# Design review: a minibinder for a DUF5675 domain-containing protein

The target was a DUF5675 domain-containing protein, possibly a single domain of it, and the binder was a 93-residue minibinder.

Target sequence: MELKVVRYSSSEESTLGLLLIDGVFACYTLEDEHRDVKVAGETRIPAGRYRIQLRTFGGHHWRYMKRYGAEFHKGMLQIMDVPGFTDILIHKGNDDDDTAGCLLVGDSATNNQVKDGFIGSSTVAYNRIYPVVRDTILKGSEVFIEMRDEILKKRH

Starting binder sequence: QIIRIKIPESLGEEEIDSYLNDLNYQGYGSDHIKMSEEEVNGEKYVVVEMPAKNLENIYNELKENAEAFKNDKKIQKRFERFKKFYDEAKKQQ

A model of the two together, with the target as the first chain:
Amino acid sequence: MELKVVRYSSSEESTLGLLLIDGVFACYTLEDEHRDVKVAGETRIPAGRYRIQLRTFGGHHWRYMKRYGAEFHKGMLQIMDVPGFTDILIHKGNDDDDTAGCLLVGDSATNNQVKDGFIGSSTVAYNRIYPVVRDTILKGSEVFIEMRDEILKKRH
Amino acid sequence: QIIRIKIPESLGEEEIDSYLNDLNYQGYGSDHIKMSEEEVNGEKYVVVEMPAKNLENIYNELKENAEAFKNDKKIQKRFERFKKFYDEAKKQQ
């Protein structure tokens, strides 16, 4: 299974993208902004192709286990082997305050050139996408995510 | 030393998730955090247990970023949010 995030709008605070699953549009994404030098918790991950695995430990895993129960939640979706980054998850959230380097998913997006980036209906998008990726991994198939950069706009 | 921090469930899912996002800080938190539930006098709590040094390291790094990037509203907001959690954690000790 091939996930692709096409980054299309960068601001000082956030990066908006499109998530494709095997070439089919699935939802919008939100990440932290691009930085030339990483500031931990404030910087999006580099472009590249990364393996996704289920993470069955840590605070998000415990919280999602409580929220969703063990039938639905089989671990957090972790983006693996990112150079200079650890603990990069795909999870729910609406804006750059919620991301801390992670990838957020949602069914609507604002214009982050006008206001701080925001994605809506994150729970609905997560609940639709998570089972598809989860089940692929549990069947023993590999899942990869490709992060693709846009033409970056520098702040003035 | 392991510190133990109680977070009231009454704060709501978004605020609790915000604290967990901040604690999922590179290299300090996620695989060293233990989570549990506790009820005291009818009040439910999320309990976070973590190395005290990890809490201090996260706080100090966020503070240093806020000092270095004084005009970056996002960095300032993240530090001020984490400082509220940090102060409550220290108060509970």

On the target, the site included a helix bearing His60, Trp62 and the basic residues Arg63, Lys66 and Arg67, with Arg55 and Asp87 nearby. It also took in the loop from Lys38 to Glu42 and the acidic stretch from Asp96 to Asp98.

Every structure and binding outcome described here was computed rather than measured. All substitutions were in the binder, and each variant was built on and compared with the best design so far. Below, residues belong to the binder unless marked as the target's.

## The first helix and its flanking loops

The first variant combined E13D and N24D. Glu13 had formed a salt bridge with target Arg67, while Asn24 lay against target His60 and hydrogen-bonded to the backbone of target Asp87. The pair came out ahead in the prediction and was kept. Asp13 bridged to both target Arg63 and Arg67, and Asp24 reached target Arg55 and the backbone of target Gly59 and His60. Better charge pairing probably helped, though neither substitution was tested alone.

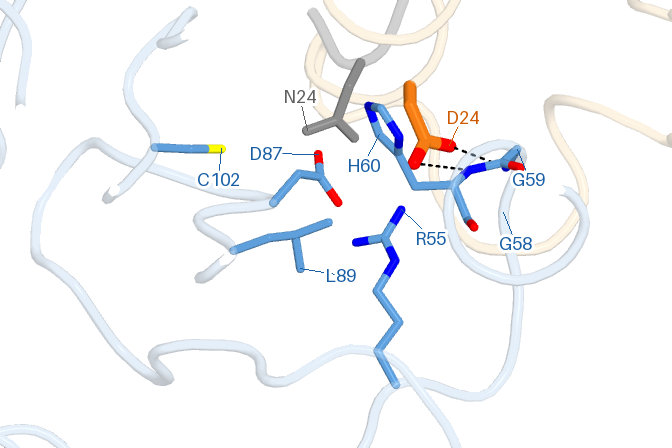
N24D near target Arg55, Gly59, His60 and Asp87, with the old side chain gray, the new one orange and target residues blue. Here and below, any dashes link polar atoms that lie close in one sampled model; some don't hold up in repeat predictions, and the text doesn't count them.

Next came Y25I and E64K. Tyr25 only grazed target Asp87 and Ala100, and Glu64, in the second helix, had no stable partner. The change was computed to be favorable, and both substitutions were carried forward. Ile25 settled against target Ala40 and Gly41, and Glu61 also met target Ala40. Because Lys64 made no lasting contact, the likelier cause was a compact hydrophobic side chain fitting against these small residues.

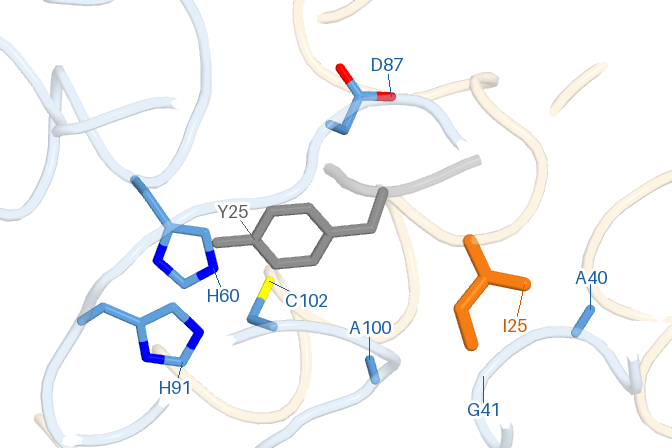
Y25I with target Ala40, Gly41, Asp87 and Ala100.

G27Y and F69W altered two loop residues: Gly27, whose backbone hydrogen-bonded to target Thr86, and Phe69, which rested on target Val39. The calculation disfavored this variant. Tyr27 leaned on target Lys38 but lost the backbone bond, while Trp69 found no new partner. Glycine may have allowed a loop shape that tyrosine could not easily adopt.

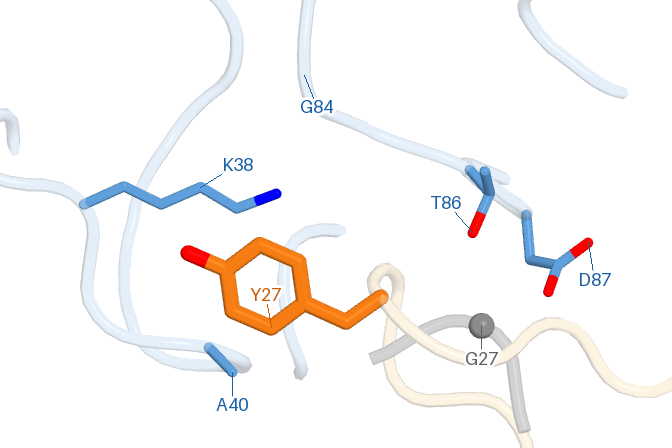
G27Y beside target Lys38, Thr86 and Asp87.

L20H replaced a leucine lying across target Gly59, His60 and Arg63, and Q26V replaced a glutamine touching target Ala40. Together they were predicted to diminish binding. His20 kept the same neighbors, but Val26 hardly reached target Ala40, and the backbone bond from Gly27 disappeared. Either a more polar residue at 20 or a loosened loop could have been responsible.

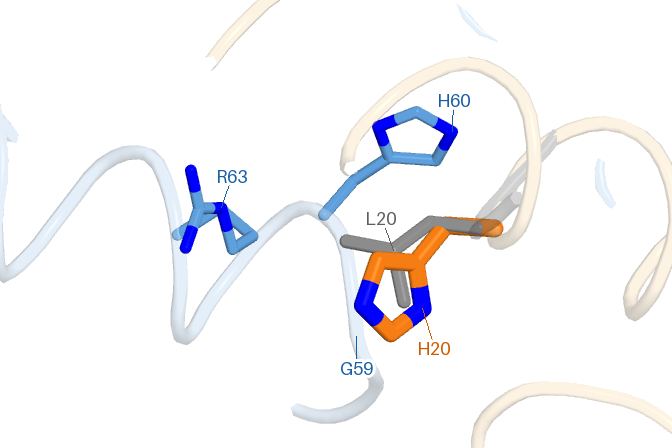
L20H with target Gly59, His60 and Arg63.

Another variant paired G12K, at a glycine that skimmed target Arg63, with S30F, at a serine hydrogen-bonded to target Arg55. It came out behind in the prediction. Lys12 had no steady partner, and Phe30 lay against target Arg55, Gly58 and Asp87. The added packing apparently did not repay the loss of the hydrogen bond and of the salt bridge from Glu9 to target Arg63.

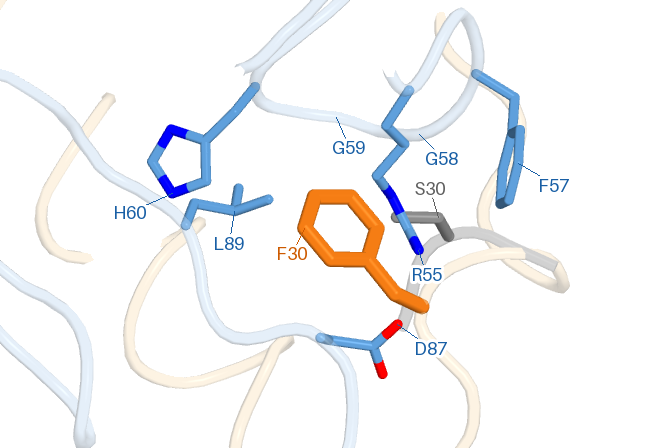
S30F near target Arg55, Gly58 and Asp87.

E9Y and K77E changed two salt-bridging residues: Glu9, paired with target Arg63, and Lys77 of the third helix, paired with target Asp97. The result was computed to be unfavorable. Tyr9 only brushed target Trp62 and Arg63, and Glu77 put a negative charge beside target Asp97. Losing both bridges and adding repulsion was the likely cost.

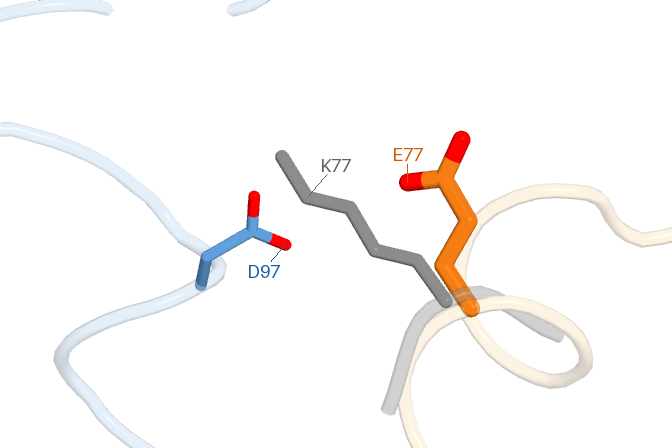
K77E beside target Asp97.

D24K and I25N followed. In the best design so far, Asp24 now sat against the like-charged target Asp87, without its earlier salt bridge, and Ile25 covered target Ala40 and Gly41. The calculation disfavored the pair. Lys24 contacted target His60, Asp87 and Leu89, while Asn25 turned to the backbone of target Ala100. Lost hydrophobic contact around target Ala40 may have outweighed any relief of repulsion.

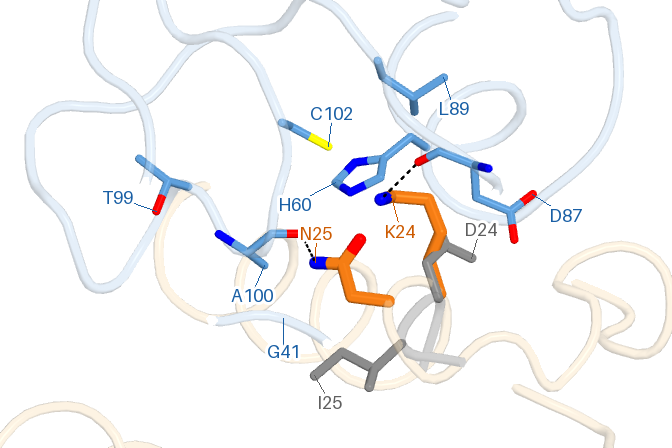
I25N and D24K with target Gly41, His60, Asp87, Leu89 and Ala100.

## The target's basic helix and its surroundings

I16V shortened an isoleucine that rested on target Arg63. With it came E37F in the second strand, where Glu37 touched target Trp62 and formed a salt bridge with target Lys66. This variant came out far behind in the prediction. Both new residues kept the old neighbors, but Phe37 could not pair with the lysine's charge. That loss, along with shifted contacts on the first helix, may explain the drop.

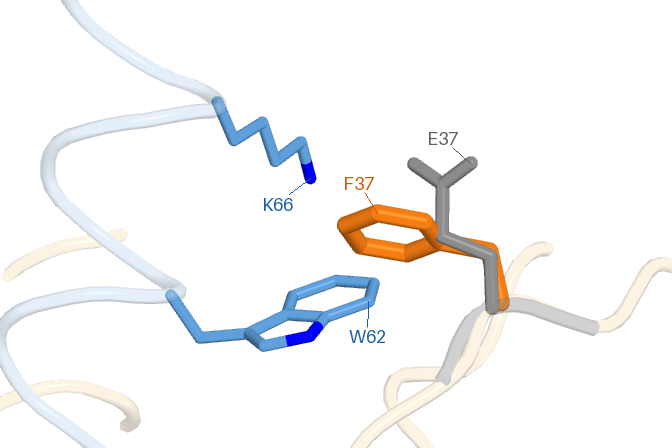
E37F with target Trp62 and Lys66.

I16L changed the same contact with target Arg63, this time alongside M35K, at a second-strand methionine lying on target Gly59 and Trp62. The combination was predicted to diminish binding sharply. Leu16 and Lys35 retained those partners, although Glu9 lost its salt bridge. The contacts explained little, but burying a charge where methionine had met an aromatic ring would plausibly be costly.

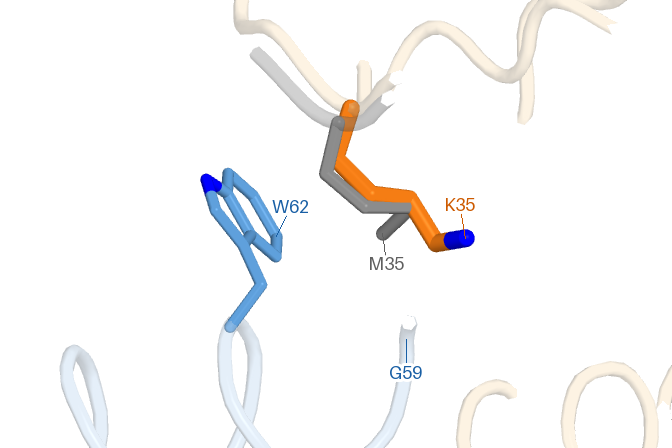
M35K beside target Gly59 and Trp62.

D13F and N21S both fell in the first helix. Asp13 had paired with target Arg63 and Arg67, and Asn21 had hydrogen-bonded to target His60 and the backbone of target Asp98. The calculation strongly disfavored them. Phe13 lay against target Arg63, Tyr64 and Arg67, Ser21 scarcely reached the target, and Asp17 lost its bridge to target Arg67. Removing polar anchors at both positions probably accounted for the large effect.

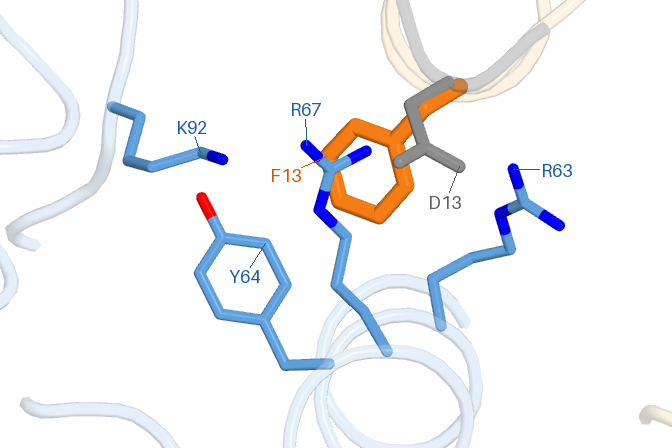
D13F near target Arg63, Tyr64 and Arg67.

N21E was combined with S30F, replacing the asparagine that linked target His60 and Asp98 and the serine bonded to target Arg55. The outcome was computed to be unfavorable. Glu21 hydrogen-bonded to target His60, His91 and the Ala100 backbone, and Phe30 spread over a patch including target Arg55 and Leu89. These richer contacts may have been offset by bringing an acid near the target's acidic stretch, or by losing the serine's bond.

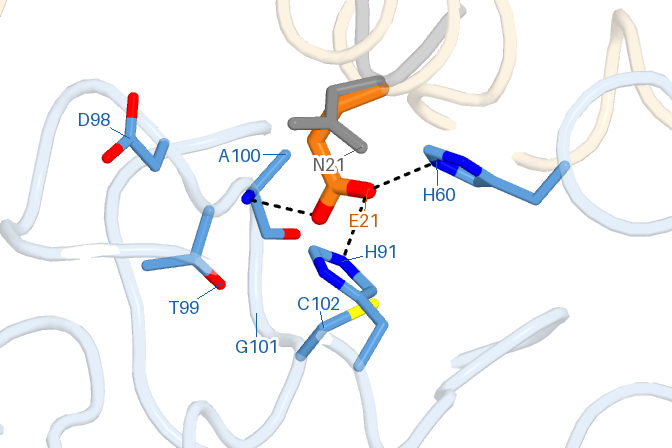
N21E with target His60, His91, Asp98 and Ala100.

L20F enlarged the residue on target Gly59, His60 and Arg63, while N21L made the partner of target His60 and Asp98 nonpolar. The prediction put this variant behind. Phe20 touched the same residues as leucine had, and Leu21 rested on target Asp98 and Ala100 without hydrogen bonds. Packing seemed a poor replacement for the amide's bonds, though the larger ring may have contributed.

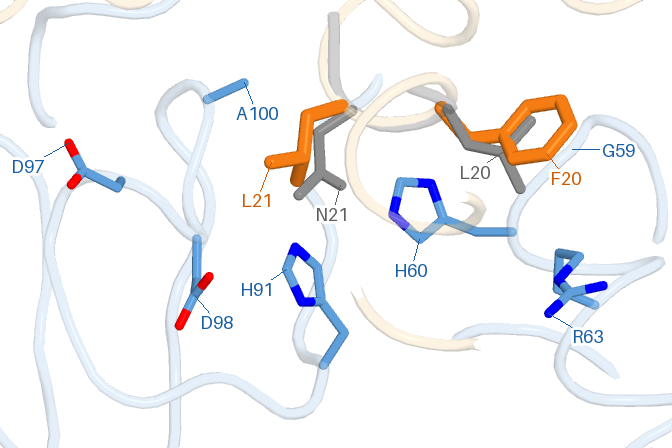
N21L and L20F near target His60, Arg63, Asp98 and Ala100.

N21E returned with I16M, again changing the link between target His60 and Asp98, as well as the contact with target Arg63. The pair was predicted to diminish binding. Met16 stayed on the arginine, and Glu21 again bonded to target His60, His91 and Ala100 while giving up the backbone bond to target Asp98. The repeated result suggested that a neutral amide suited this spot better, although N21E was never isolated.

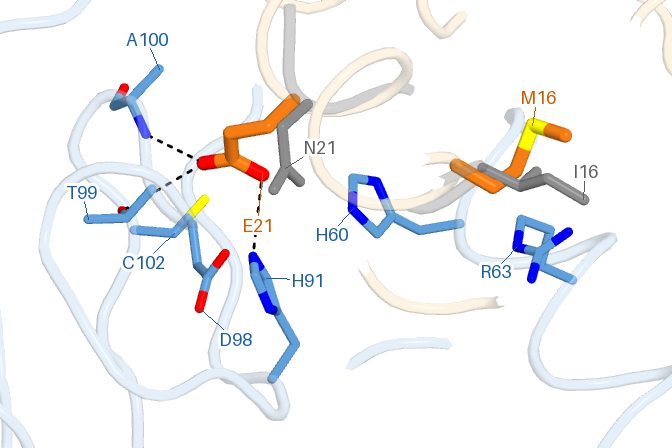
N21E and I16M with target His60, Arg63, His91 and Asp98.

D31M and M35R replaced a loop aspartate at the edge of target Phe57 and the methionine on target Gly59 and Trp62. They were computed to be highly unfavorable. Met31 made no stable contact, and Arg35 kept the methionine's neighbors. As with lysine, a positive charge at 35 probably fitted poorly on a nonpolar patch of an already basic helix.

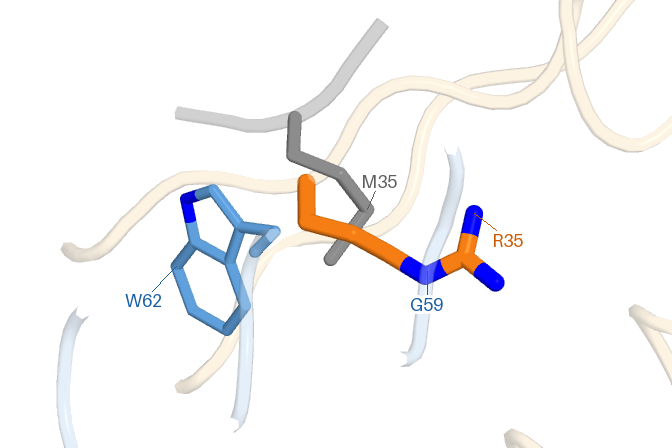
M35R beside target Gly59 and Trp62.

## The target's Val39 loop and acidic stretch

V46L and N65Q each lengthened a side chain: Val46 of the third strand touched target Trp62, and Asn65 of the second helix touched target Val39. The calculation disfavored the variant. Leu46 stayed on the tryptophan and Gln65 added a backbone hydrogen bond to target Ala40, but Glu61 left that alanine and Glu9 lost its salt bridge. These mixed changes gave no clear explanation.

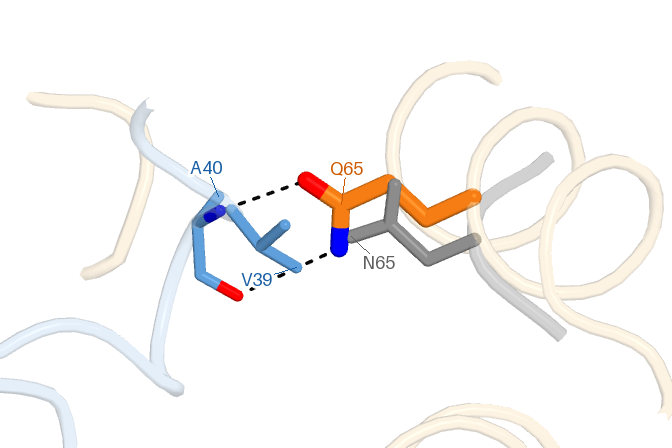
N65Q with target Val39 and Ala40.

E14K and S18H lay in the first helix, where Glu14 had no steady target contact and Ser18 only just reached target Asp98. They were predicted to boost binding and were both kept. Lys14 formed a salt bridge with target Asp98 and a hydrogen bond with target Asn94. His18 hydrogen-bonded to target Asp98 and the backbone of target Asp97. The gain probably came from offering positive charge and hydrogen-bond donors to an acidic surface.

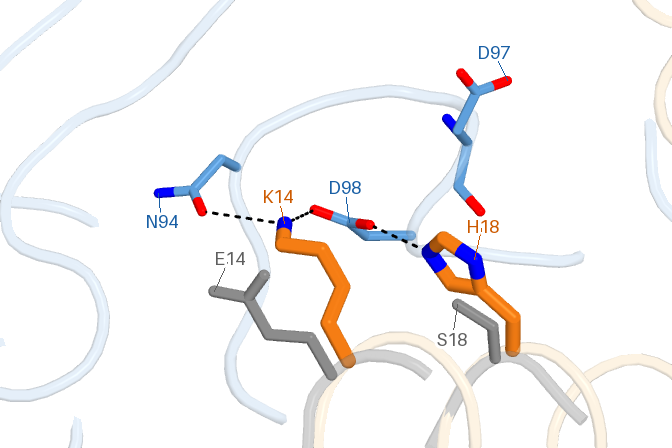
S18H and E14K near target Asn94, Asp97 and Asp98.

I16Q, at the isoleucine on target Arg63, was tried with R78Y in the third helix. Arg78 had formed a salt bridge with target Glu42, bonded to the backbone of target Gly41 and Thr99, and touched target Ala100. The variant fell far behind in the prediction. Gln16 gained a hydrogen bond to target Arg63, while Tyr78 merely lay against target Gly41 and Glu42. Losing every polar contact at 78, or hydrophobic character at 16, could have been the cause.

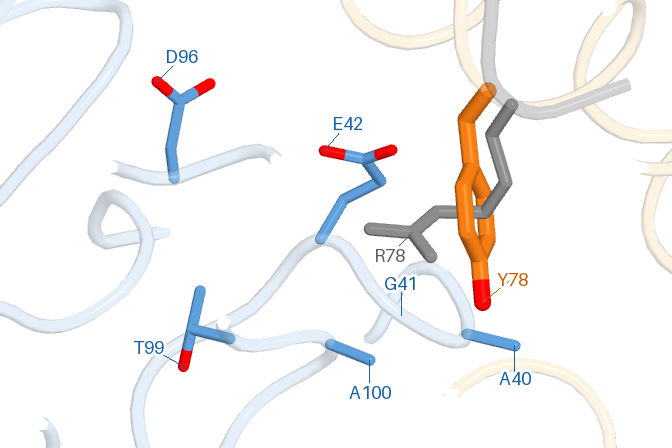
R78Y with target Gly41, Glu42, Thr99 and Ala100.

D24S removed the acid beside target Asp87, and R78H replaced the arginine held by target Gly41, Glu42 and Thr99. Predicted binding was essentially unchanged, and neither substitution was kept. Ser24 still touched target Asp87, and His78 packed against target Gly41 and Glu42 with a hydrogen bond to the latter. That bond may have been enough, or reduced repulsion at 24 may have masked a loss at 78.

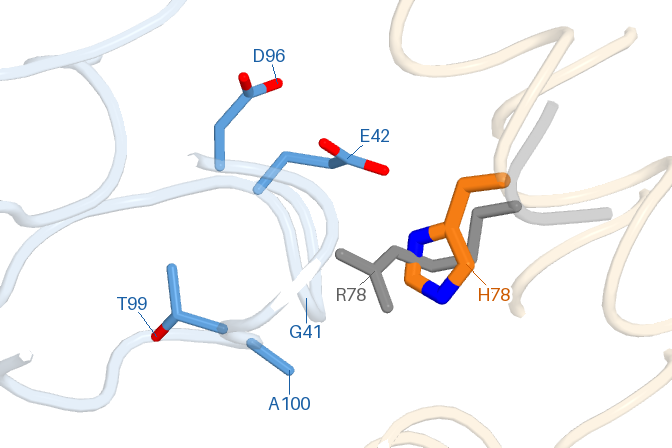
R78H near target Gly41, Glu42 and Asp96.

## The whole interface

The best design overall carried E13D, E14K, S18H, N24D, Y25I and E64K. It came out far ahead of the starting design in the prediction, and its interface was modelled with confidence.

Final binder sequence: QIIRIKIPESLGDKEIDHYLNDLDIQGYGSDHIKMSEEEVNGEKYVVVEMPAKNLENIYNELKKNAEAFKNDKKIQKRFERFKKFYDEAKKQQ

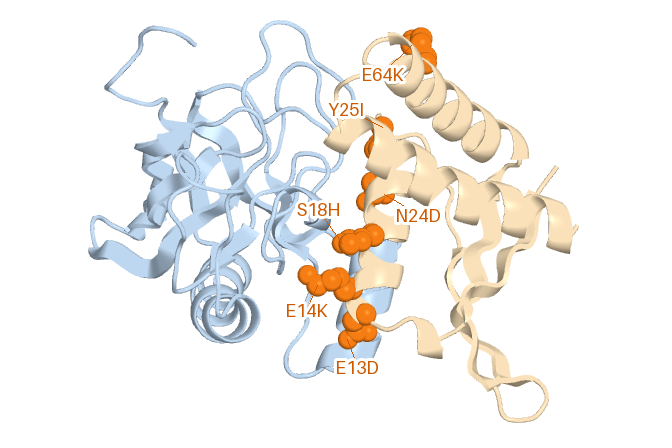
The final complex, with the target pale blue, the binder pale orange and side chains that differ from the start as orange spheres.

The predictions favored a binder that matched the target's oppositely charged regions, although paired substitutions made each positional preference an inference. Acids at 9, 13, 17 and 37 met target Arg63, Lys66 and Arg67. Lys14, His18 and Lys77 faced target Asp97 and Asp98, and a hydrogen-bond donor at 78, arginine or possibly histidine, engaged target Glu42. Lys74, never varied, bridged to target Asp32, Glu33, Glu42 and Asp96.

Elsewhere, the calculations favored moderate-sized hydrophobic residues: Ile16 and Leu20 on the target's basic helix, Met35 on target Trp62, and Ile25 on target Ala40 and Gly41. They also favored retaining the hydrogen bonds of Asn21, Ser30 and the Gly27 backbone, while the preference at 24 remained uncertain. Predicted binding suffered in variants that placed a positive charge at 35, put an acid at 21 or 77, or traded a salt bridge or hydrogen bond for aromatic bulk, even when the new side chain touched more of the target.